Designing a minibinder for a putative nitrogen regulatory PII-like protein

The starting design is a helical minibinder of 86 residues, lying mainly against the strands of its target, a putative nitrogen regulatory PII-like protein.

Target: MKKIEAIIRPERLEQIKKALEEKGFIAMTVMDVLGRGEQKGIKLQYRGGTMEVDLLPKLKLELYIQDEDVDSAMKTICDAGRTGKFGDGRIFVTPVEKSGKVRTGEVFT

Starting binder: GKSFNEKSQLFYYILFEVYLMKEDDSKEAYLPVTLRLLGLKDKKDQDRVVKKFKEFKSPEEVATFFEKEFPDLMPEKLLAKILRPQ

Backbone model:
């Protein structure tokens, strides 16, 4: 089992959710996060000074996927989340050492 | 009521300016994320802000609206996270 963490554009969430559901990837968690945008900051003029907005709102998507499905899930997220511009996000995959069901106490390695 | 401080006015200026940079379709997706990070977690309130934001013509109107409707929000904390330190 692997954990997929994807940083995505907020406007792509519904497309990504729909594409993942069509592939059978139903379970997911979504988190509001701050991240650096494509330009590494936005410079604004305000009352005679310059300031830089460094972090912008993004979404983090987390899925827990069987090893054999990881490539399909990553491709699905990339295809639905891509605009072609810098700042489309990143996907990270990490192994899951243990998991468990809270309701039953079942443990999976 | 309580008047907004200079940092709150700056936050709403940034919110308005960043909103102007977004393409039309993405503007409505951007705001709810920012509003939740700001601490406005009620979905009905978020929807009301998104609808109202289509009518704002200046950052001053944004600040006035939030001062009146959500005077207890503390945007200074989020502002400190998003600005590059000097």
């Amino acid at each position: 089992m692997k954990k997929i963490e994807a940083i995505i554009r907020p406007e792509r969430l519904e497309q990504i959710k729909k594409a993942l559901e069509e592939k059978g990837f139903i379970a997911m968690t979504v988190m509001d996060v701050l991240g650096r945008g494509e330009q590494k900051g936005i410079k604004l003029q305000y009352r005679g000074g310059t300031m830089e907005v460094d972090l912008l709102p993004k979404l983090k998507l987390e899925l827990y996927i069987q090893d054999e499905d990881v490539d399909s899930a990553m491709k699905t997220i990339c295809d639905a989340g891509r605009t072609g511009k810098f700042g489309d996000g990143r996907i990270f995959v990490t192994p899951v050492e243990k998991s468990g069901k809270v309701r039953t106490g079942e443990v999976f390695t | 009521g309580k008047s907004f401080n200079e940092k709150s006015q700056l936050f709403y200026y940034i919110l308005f300016e960043v909103y102007l940079m977004k393409e039309d379709d993405s503007k409505e997706a951007y705001l709810p994320v920012t509003l939740r990070l700001l601490g406005l977690k009620d979905k009905k309130d978020q929807d009301r802000v998104v609808k109202k934001f289509k009518e704002f013509k200046s950052p001053e109107e944004v600040a006035t609206f939030f001062e009146k409707e959500f005077p207890d929000l503390m945007p200074e904390k989020l502002l400190a996270k998003i600005l590059r330190p000097q």

Binder helix 1 covers target Leu44, Tyr46, Met51 and Val53, while helix 2 sits over target Pro10, Glu11, Asp32 and Pro57. Near the binder's C-terminus, Ile82 and Arg84 form backbone hydrogen bonds with the target. All structures and effects here are a model's predictions, plausible but untested by experiment.

Each variant is made from, and compared with, the template, meaning the best design so far. Residues belong to the binder unless marked as the target's.

Problem: What do V33G and R36K, both in helix 2, do?

Solution: The variant is expected to be a far weaker binder, and cannot be placed reliably. Val33 nestles among target Pro10, Asp32, Pro57 and Leu59, and Arg36 forms a salt bridge with that aspartate. Glycine probably empties the niche and loosens the helix, though lysine may also contribute.

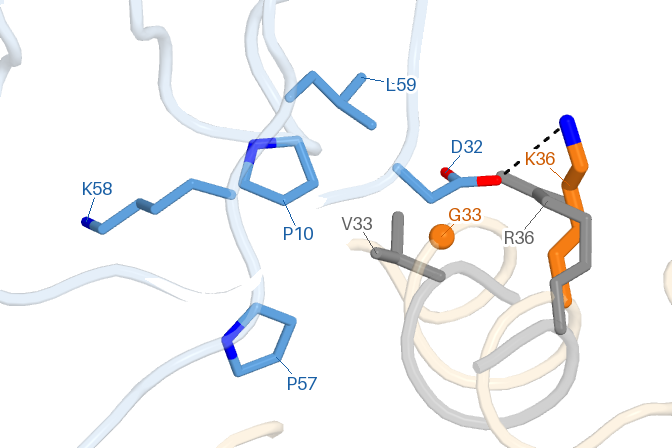
V33G and R36K near target Pro10, Asp32 and Pro57, with old side chains gray, new ones orange and target residues blue. Each close-up shows one of several predicted models, with close polar atoms joined by dashes; the text goes by what most predictions agree on, which may be fewer bonds.

Problem: How do K81R in helix 5 and L83V just beyond it fare?

Solution: Predicted binding is essentially unchanged. Arg81 rests on target Leu34 as lysine does, although Leu78 lets go of it. The shorter Val83 keeps target Met51 but misses target Val53, suggesting some tolerance here.

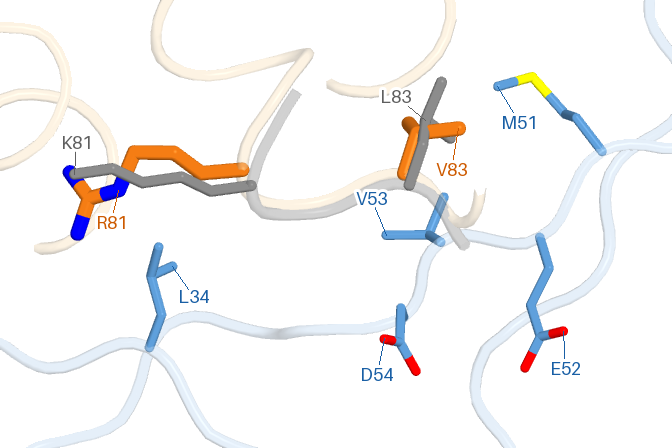
K81R and L83V with target Leu34, Met51 and Val53.

Problem: What follows from L10M and Y13M in helix 1?

Solution: The modelled interface holds steady. Met10 keeps leucine's contacts with target Tyr46 and Met51. Met13 still meets target Tyr46 but gives up target Leu44 and a hydrogen bond to the target's Gln45 backbone. Flexible nonpolar side chains appear adequate here.

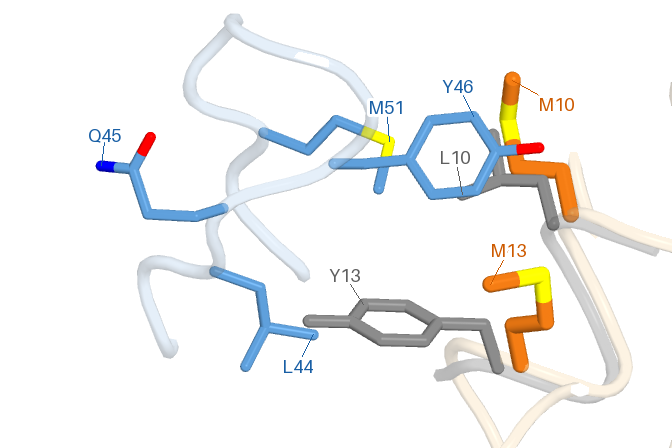
L10M and Y13M with target Leu44, Tyr46 and Met51.

Problem: What does M21R in helix 1 do?

Solution: Expected binding stays similar. Arginine loses methionine's contact with target Ile42, while Ile14 leaves target Met51 and Glu17 leaves target Leu44. Tyr19 may compensate by reaching target Val53, Leu56 and the Leu55 backbone.

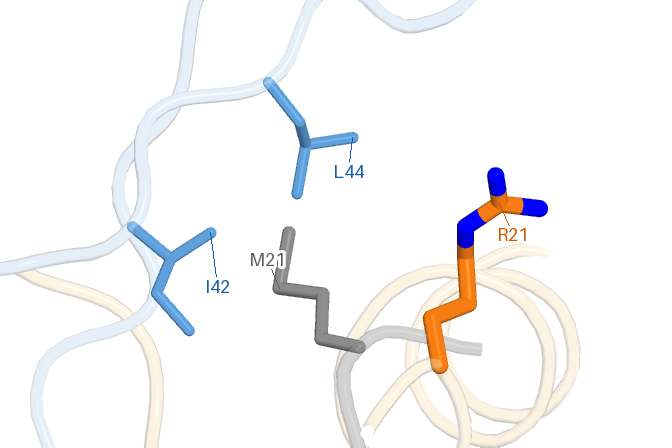
M21R with target Ile42 and Leu44.

Problem: How does R84K in the C-terminal tail compare?

Solution: It is predicted to be neutral. Lysine preserves the backbone hydrogen bond and salt bridge with target Glu52, which may suffice. The salt bridge to target Asp54 disappears, as does the one from Glu6 to target Arg47.

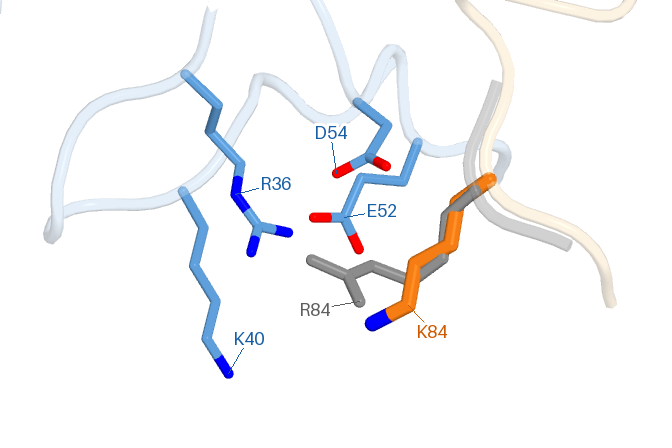
R84K with target Glu52 and Asp54.

Problem: What happens with V33R in helix 2 and I82V in helix 5?

Solution: The modelled interface deteriorates sharply, leaving no dependable arrangement. Arginine is probably too long and polar for valine's mostly nonpolar niche. Trimming Ile82, which lies against target Leu34 and Val53, could add to the loss.

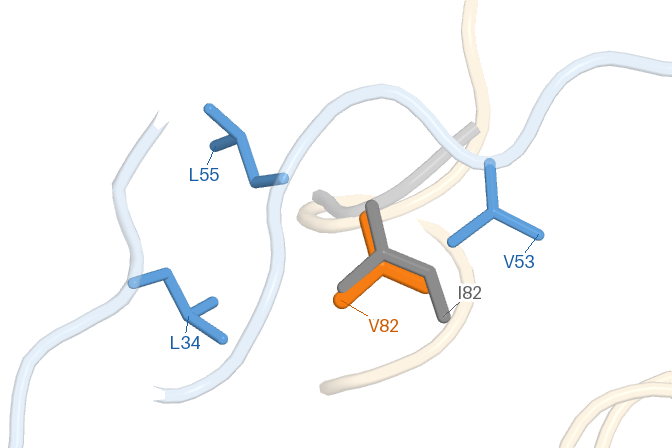
I82V with target Leu34, Val53 and Leu55.

Problem: What about Y30M with V33K in helix 2?

Solution: The pair is predicted to diminish binding greatly, and the binder's position becomes uncertain. Lysine would bury a charge where Val33 sits, and replacing Tyr30 takes a ring off target Pro57. Either could matter.

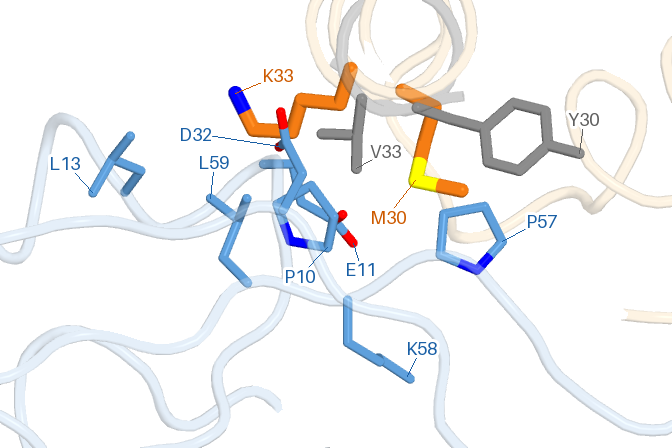
Y30M and V33K with target Pro10, Asp32, Pro57 and Leu59.

Problem: What is the effect of S26A in helix 2?

Solution: This variant is expected to be a stronger binder and becomes the template. Both side chains touch target Glu11, so the contacts do not explain the gain. Alanine's preference for helices may steady this segment.

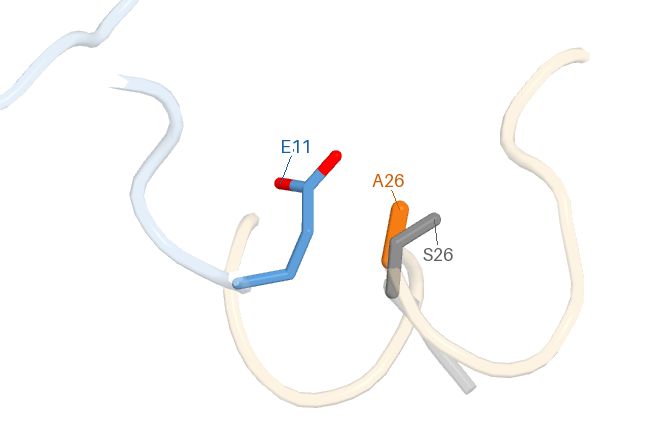
S26A with target Glu11.

Problem: How do A29E in helix 2 and R84E in the tail fare?

Solution: Predicted binding falls steeply, and no convincing complex emerges. Ala29 lies against target Pro10 and Glu11, and Arg84 pairs with target Glu52 and Asp54. Each new glutamate would face acidic neighbours, so repulsion is plausible at either site.

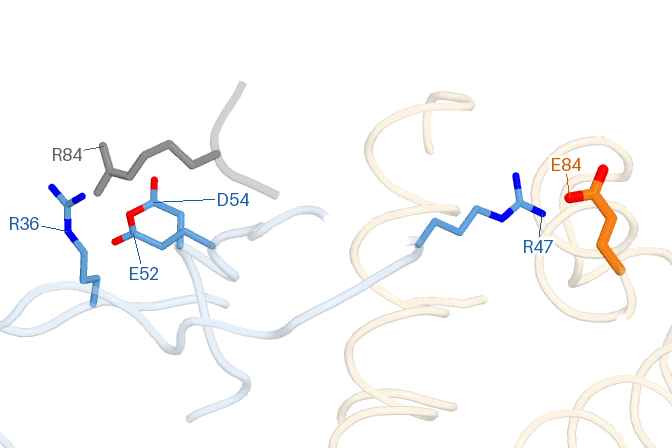
R84E, overlaid on the template's pose, with target Glu52 and Asp54.

Problem: What do I82M in helix 5 and Q86S at the C-terminus do?

Solution: A weaker binder is expected. Met82 retains contact with target Leu34 and Val53 and the backbone bonds to target Asp54 and Leu55, while neither residue at 86 holds the target. These contacts leave the decline unexplained, though branched isoleucine may fit more snugly.

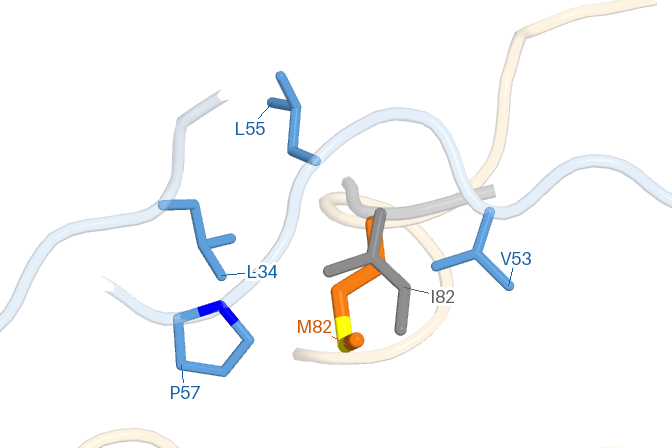
I82M with target Leu34, Val53 and Leu55.

Problem: What comes of I14V in helix 1?

Solution: The modelled interface deteriorates severely. Ile14 reaches target Leu44, Met51 and Val53, whereas valine makes no lasting contact. The binder shifts, bringing Glu6 to target Leu34 and Tyr12 to target Tyr46. Isoleucine's extra carbon seems to help anchor the helix.

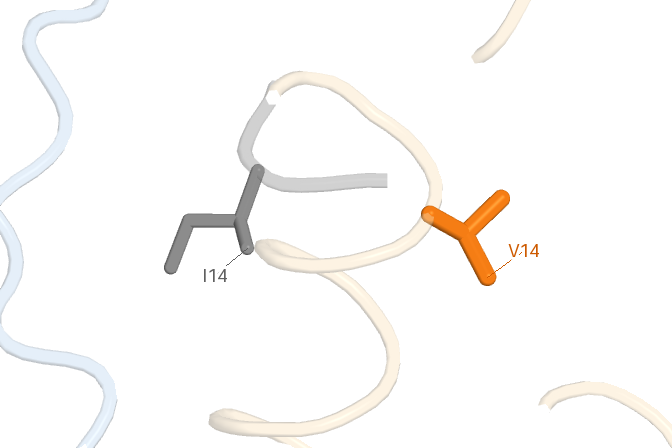
I14V, with the template overlaid on the variant's pose.

Problem: How does L37Y in helix 2 combine with I82V?

Solution: Together they are predicted to diminish binding heavily, with no trustworthy placement. Leu37 fits against target Asp32, Leu34 and Pro57, where tyrosine may be too bulky. The share due to I82V cannot be separated out.

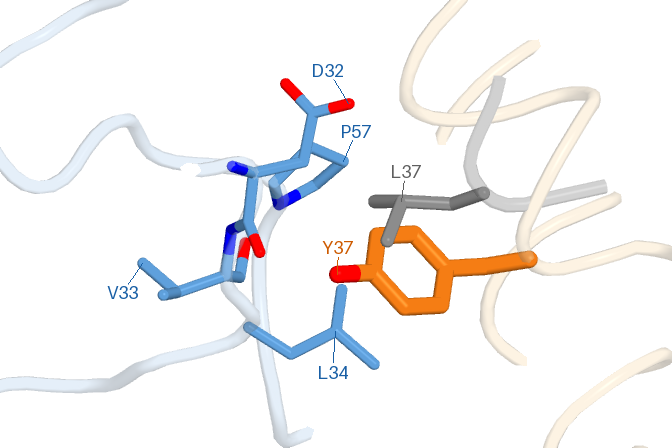
L37Y with target Asp32, Leu34 and Pro57.

Problem: What does Y13W in helix 1 do?

Solution: The variant is expected to be a much weaker binder. Tyr13 lies along target Leu44, Gln45 and Tyr46, but tryptophan ends up on target Val53, Leu56 and Pro57, and Glu60 now hydrogen-bonds to target Tyr46. This rearrangement suggests that the double ring fits the original site poorly.

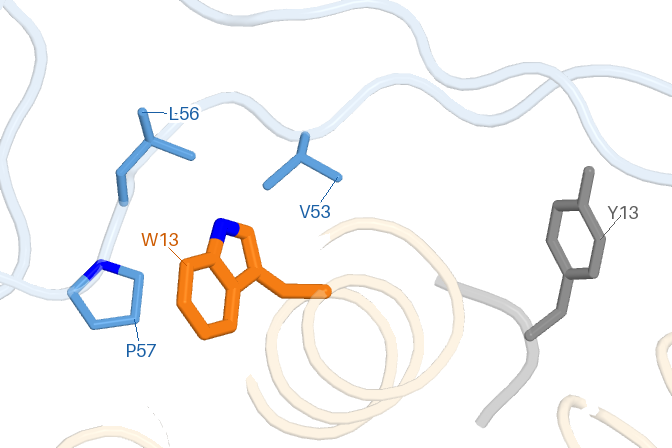
Y13W with target Val53, Leu56 and Pro57, the template overlaid on the variant's pose.

Problem: What happens with P32K and T34W in helix 2?

Solution: The modelled interface improves, and both mutations join the template. Thr34 only grazes target Pro57, whereas tryptophan rests against it, and aromatic rings generally suit proline. Lys32 makes no stable contact, but removing proline may regularize the helix, so either mutation could be responsible. Elsewhere, Leu83 picks up target Val53, and Lys22 approaches the similarly charged target Arg9.

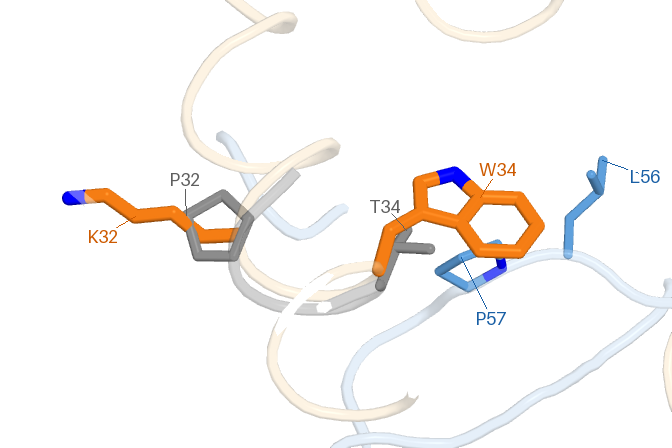
P32K and T34W with target Leu56 and Pro57.

Problem: How do V33Y in helix 2 and I82W in helix 5 fare?

Solution: Far weaker binding is predicted, with no well-defined pose. Both original side chains are tucked against the target, so large rings probably crowd one or both sites.

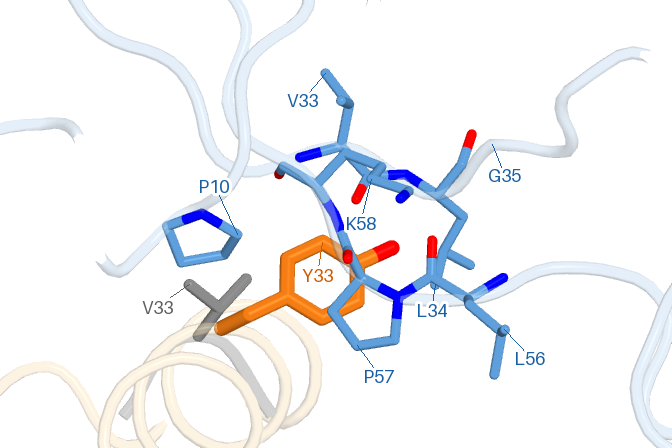
V33Y, overlaid on the template's pose, with target Pro10, Leu34 and Pro57.

Problem: What is the effect of Y13F in helix 1?

Solution: Expected binding is about the same. Phenylalanine stays along target Leu44, Gln45 and Tyr46 without the hydrogen bond, so tyrosine's hydroxyl appears dispensable.

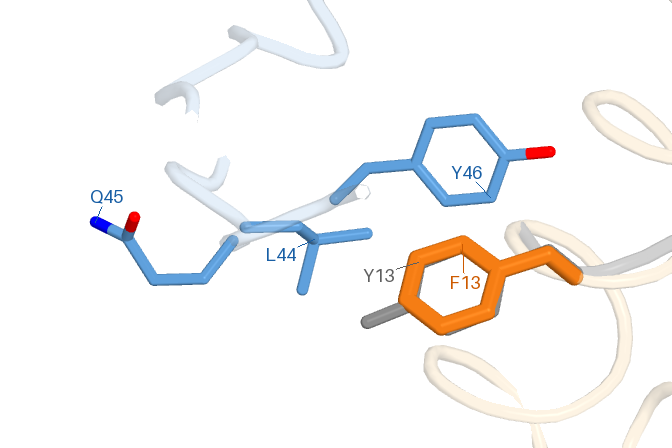
Y13F with target Leu44, Gln45 and Tyr46.

Problem: What if Y13F accompanies K22M, in the loop after helix 1?

Solution: The modelled interface is comparable to the template's. Phe13 again keeps the ring contacts, and Tyr30 moves from target Pro57 to target Pro10. Met22 removes the positive charge near target Arg9, apparently a minor repulsion at most.

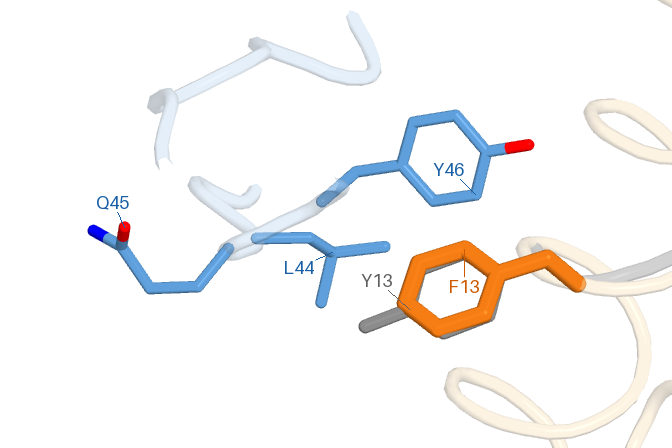
Y13F beside target Leu44, Gln45 and Tyr46.

Problem: What does F53M in helix 3 do?

Solution: Predicted binding hardly moves, probably because neither side chain engages the target.

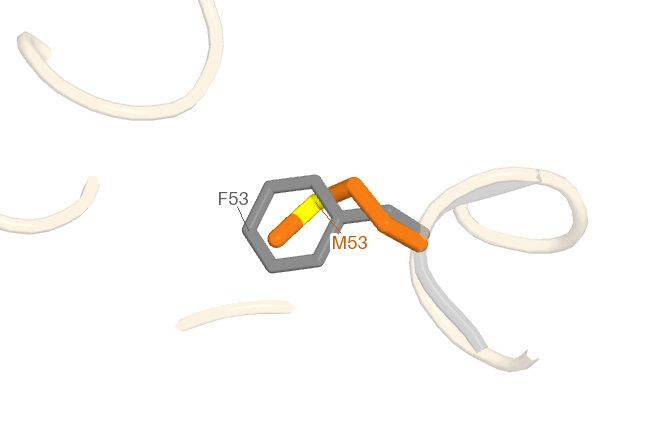
F53M in close-up.

The best design carries S26A, P32K and T34W, and is expected to be a far stronger binder than the starting design.

Final binder: GKSFNEKSQLFYYILFEVYLMKEDDAKEAYLKVWLRLLGLKDKKDQDRVVKKFKEFKSPEEVATFFEKEFPDLMPEKLLAKILRPQ

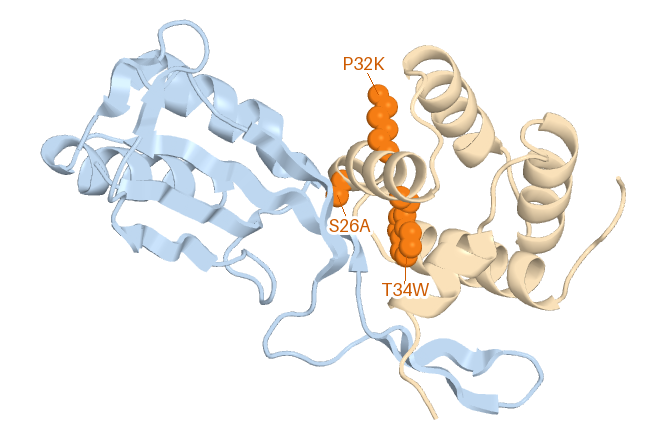
The final complex, with the target pale blue, the binder pale orange and the side chains changed by S26A, P32K and T34W as orange spheres.

For this target, the predictions favor closely fitted nonpolar side chains. The clearest case is Ile14, on target Leu44, Met51 and Val53. Val33, Leu37 and Ile82 also appear to carry the interface, though that evidence comes from paired mutations. Position 13 accepts tyrosine, phenylalanine or, alongside L10M, methionine. Helix 2 does best with Ala26 and with Lys32 and Trp34 together, the tryptophan lying on target Pro57. At 84, either arginine or lysine suits the target's acidic Glu52 and Asp54.

The predictions argue against shortening Ile14 or putting tryptophan at 13. With less certainty about each individual mutation, they also disfavor glycine, positive charge or a large ring at 33, tyrosine at 37, replacing Ile82, and glutamates at 29 and 84, where they would face the target's own acids.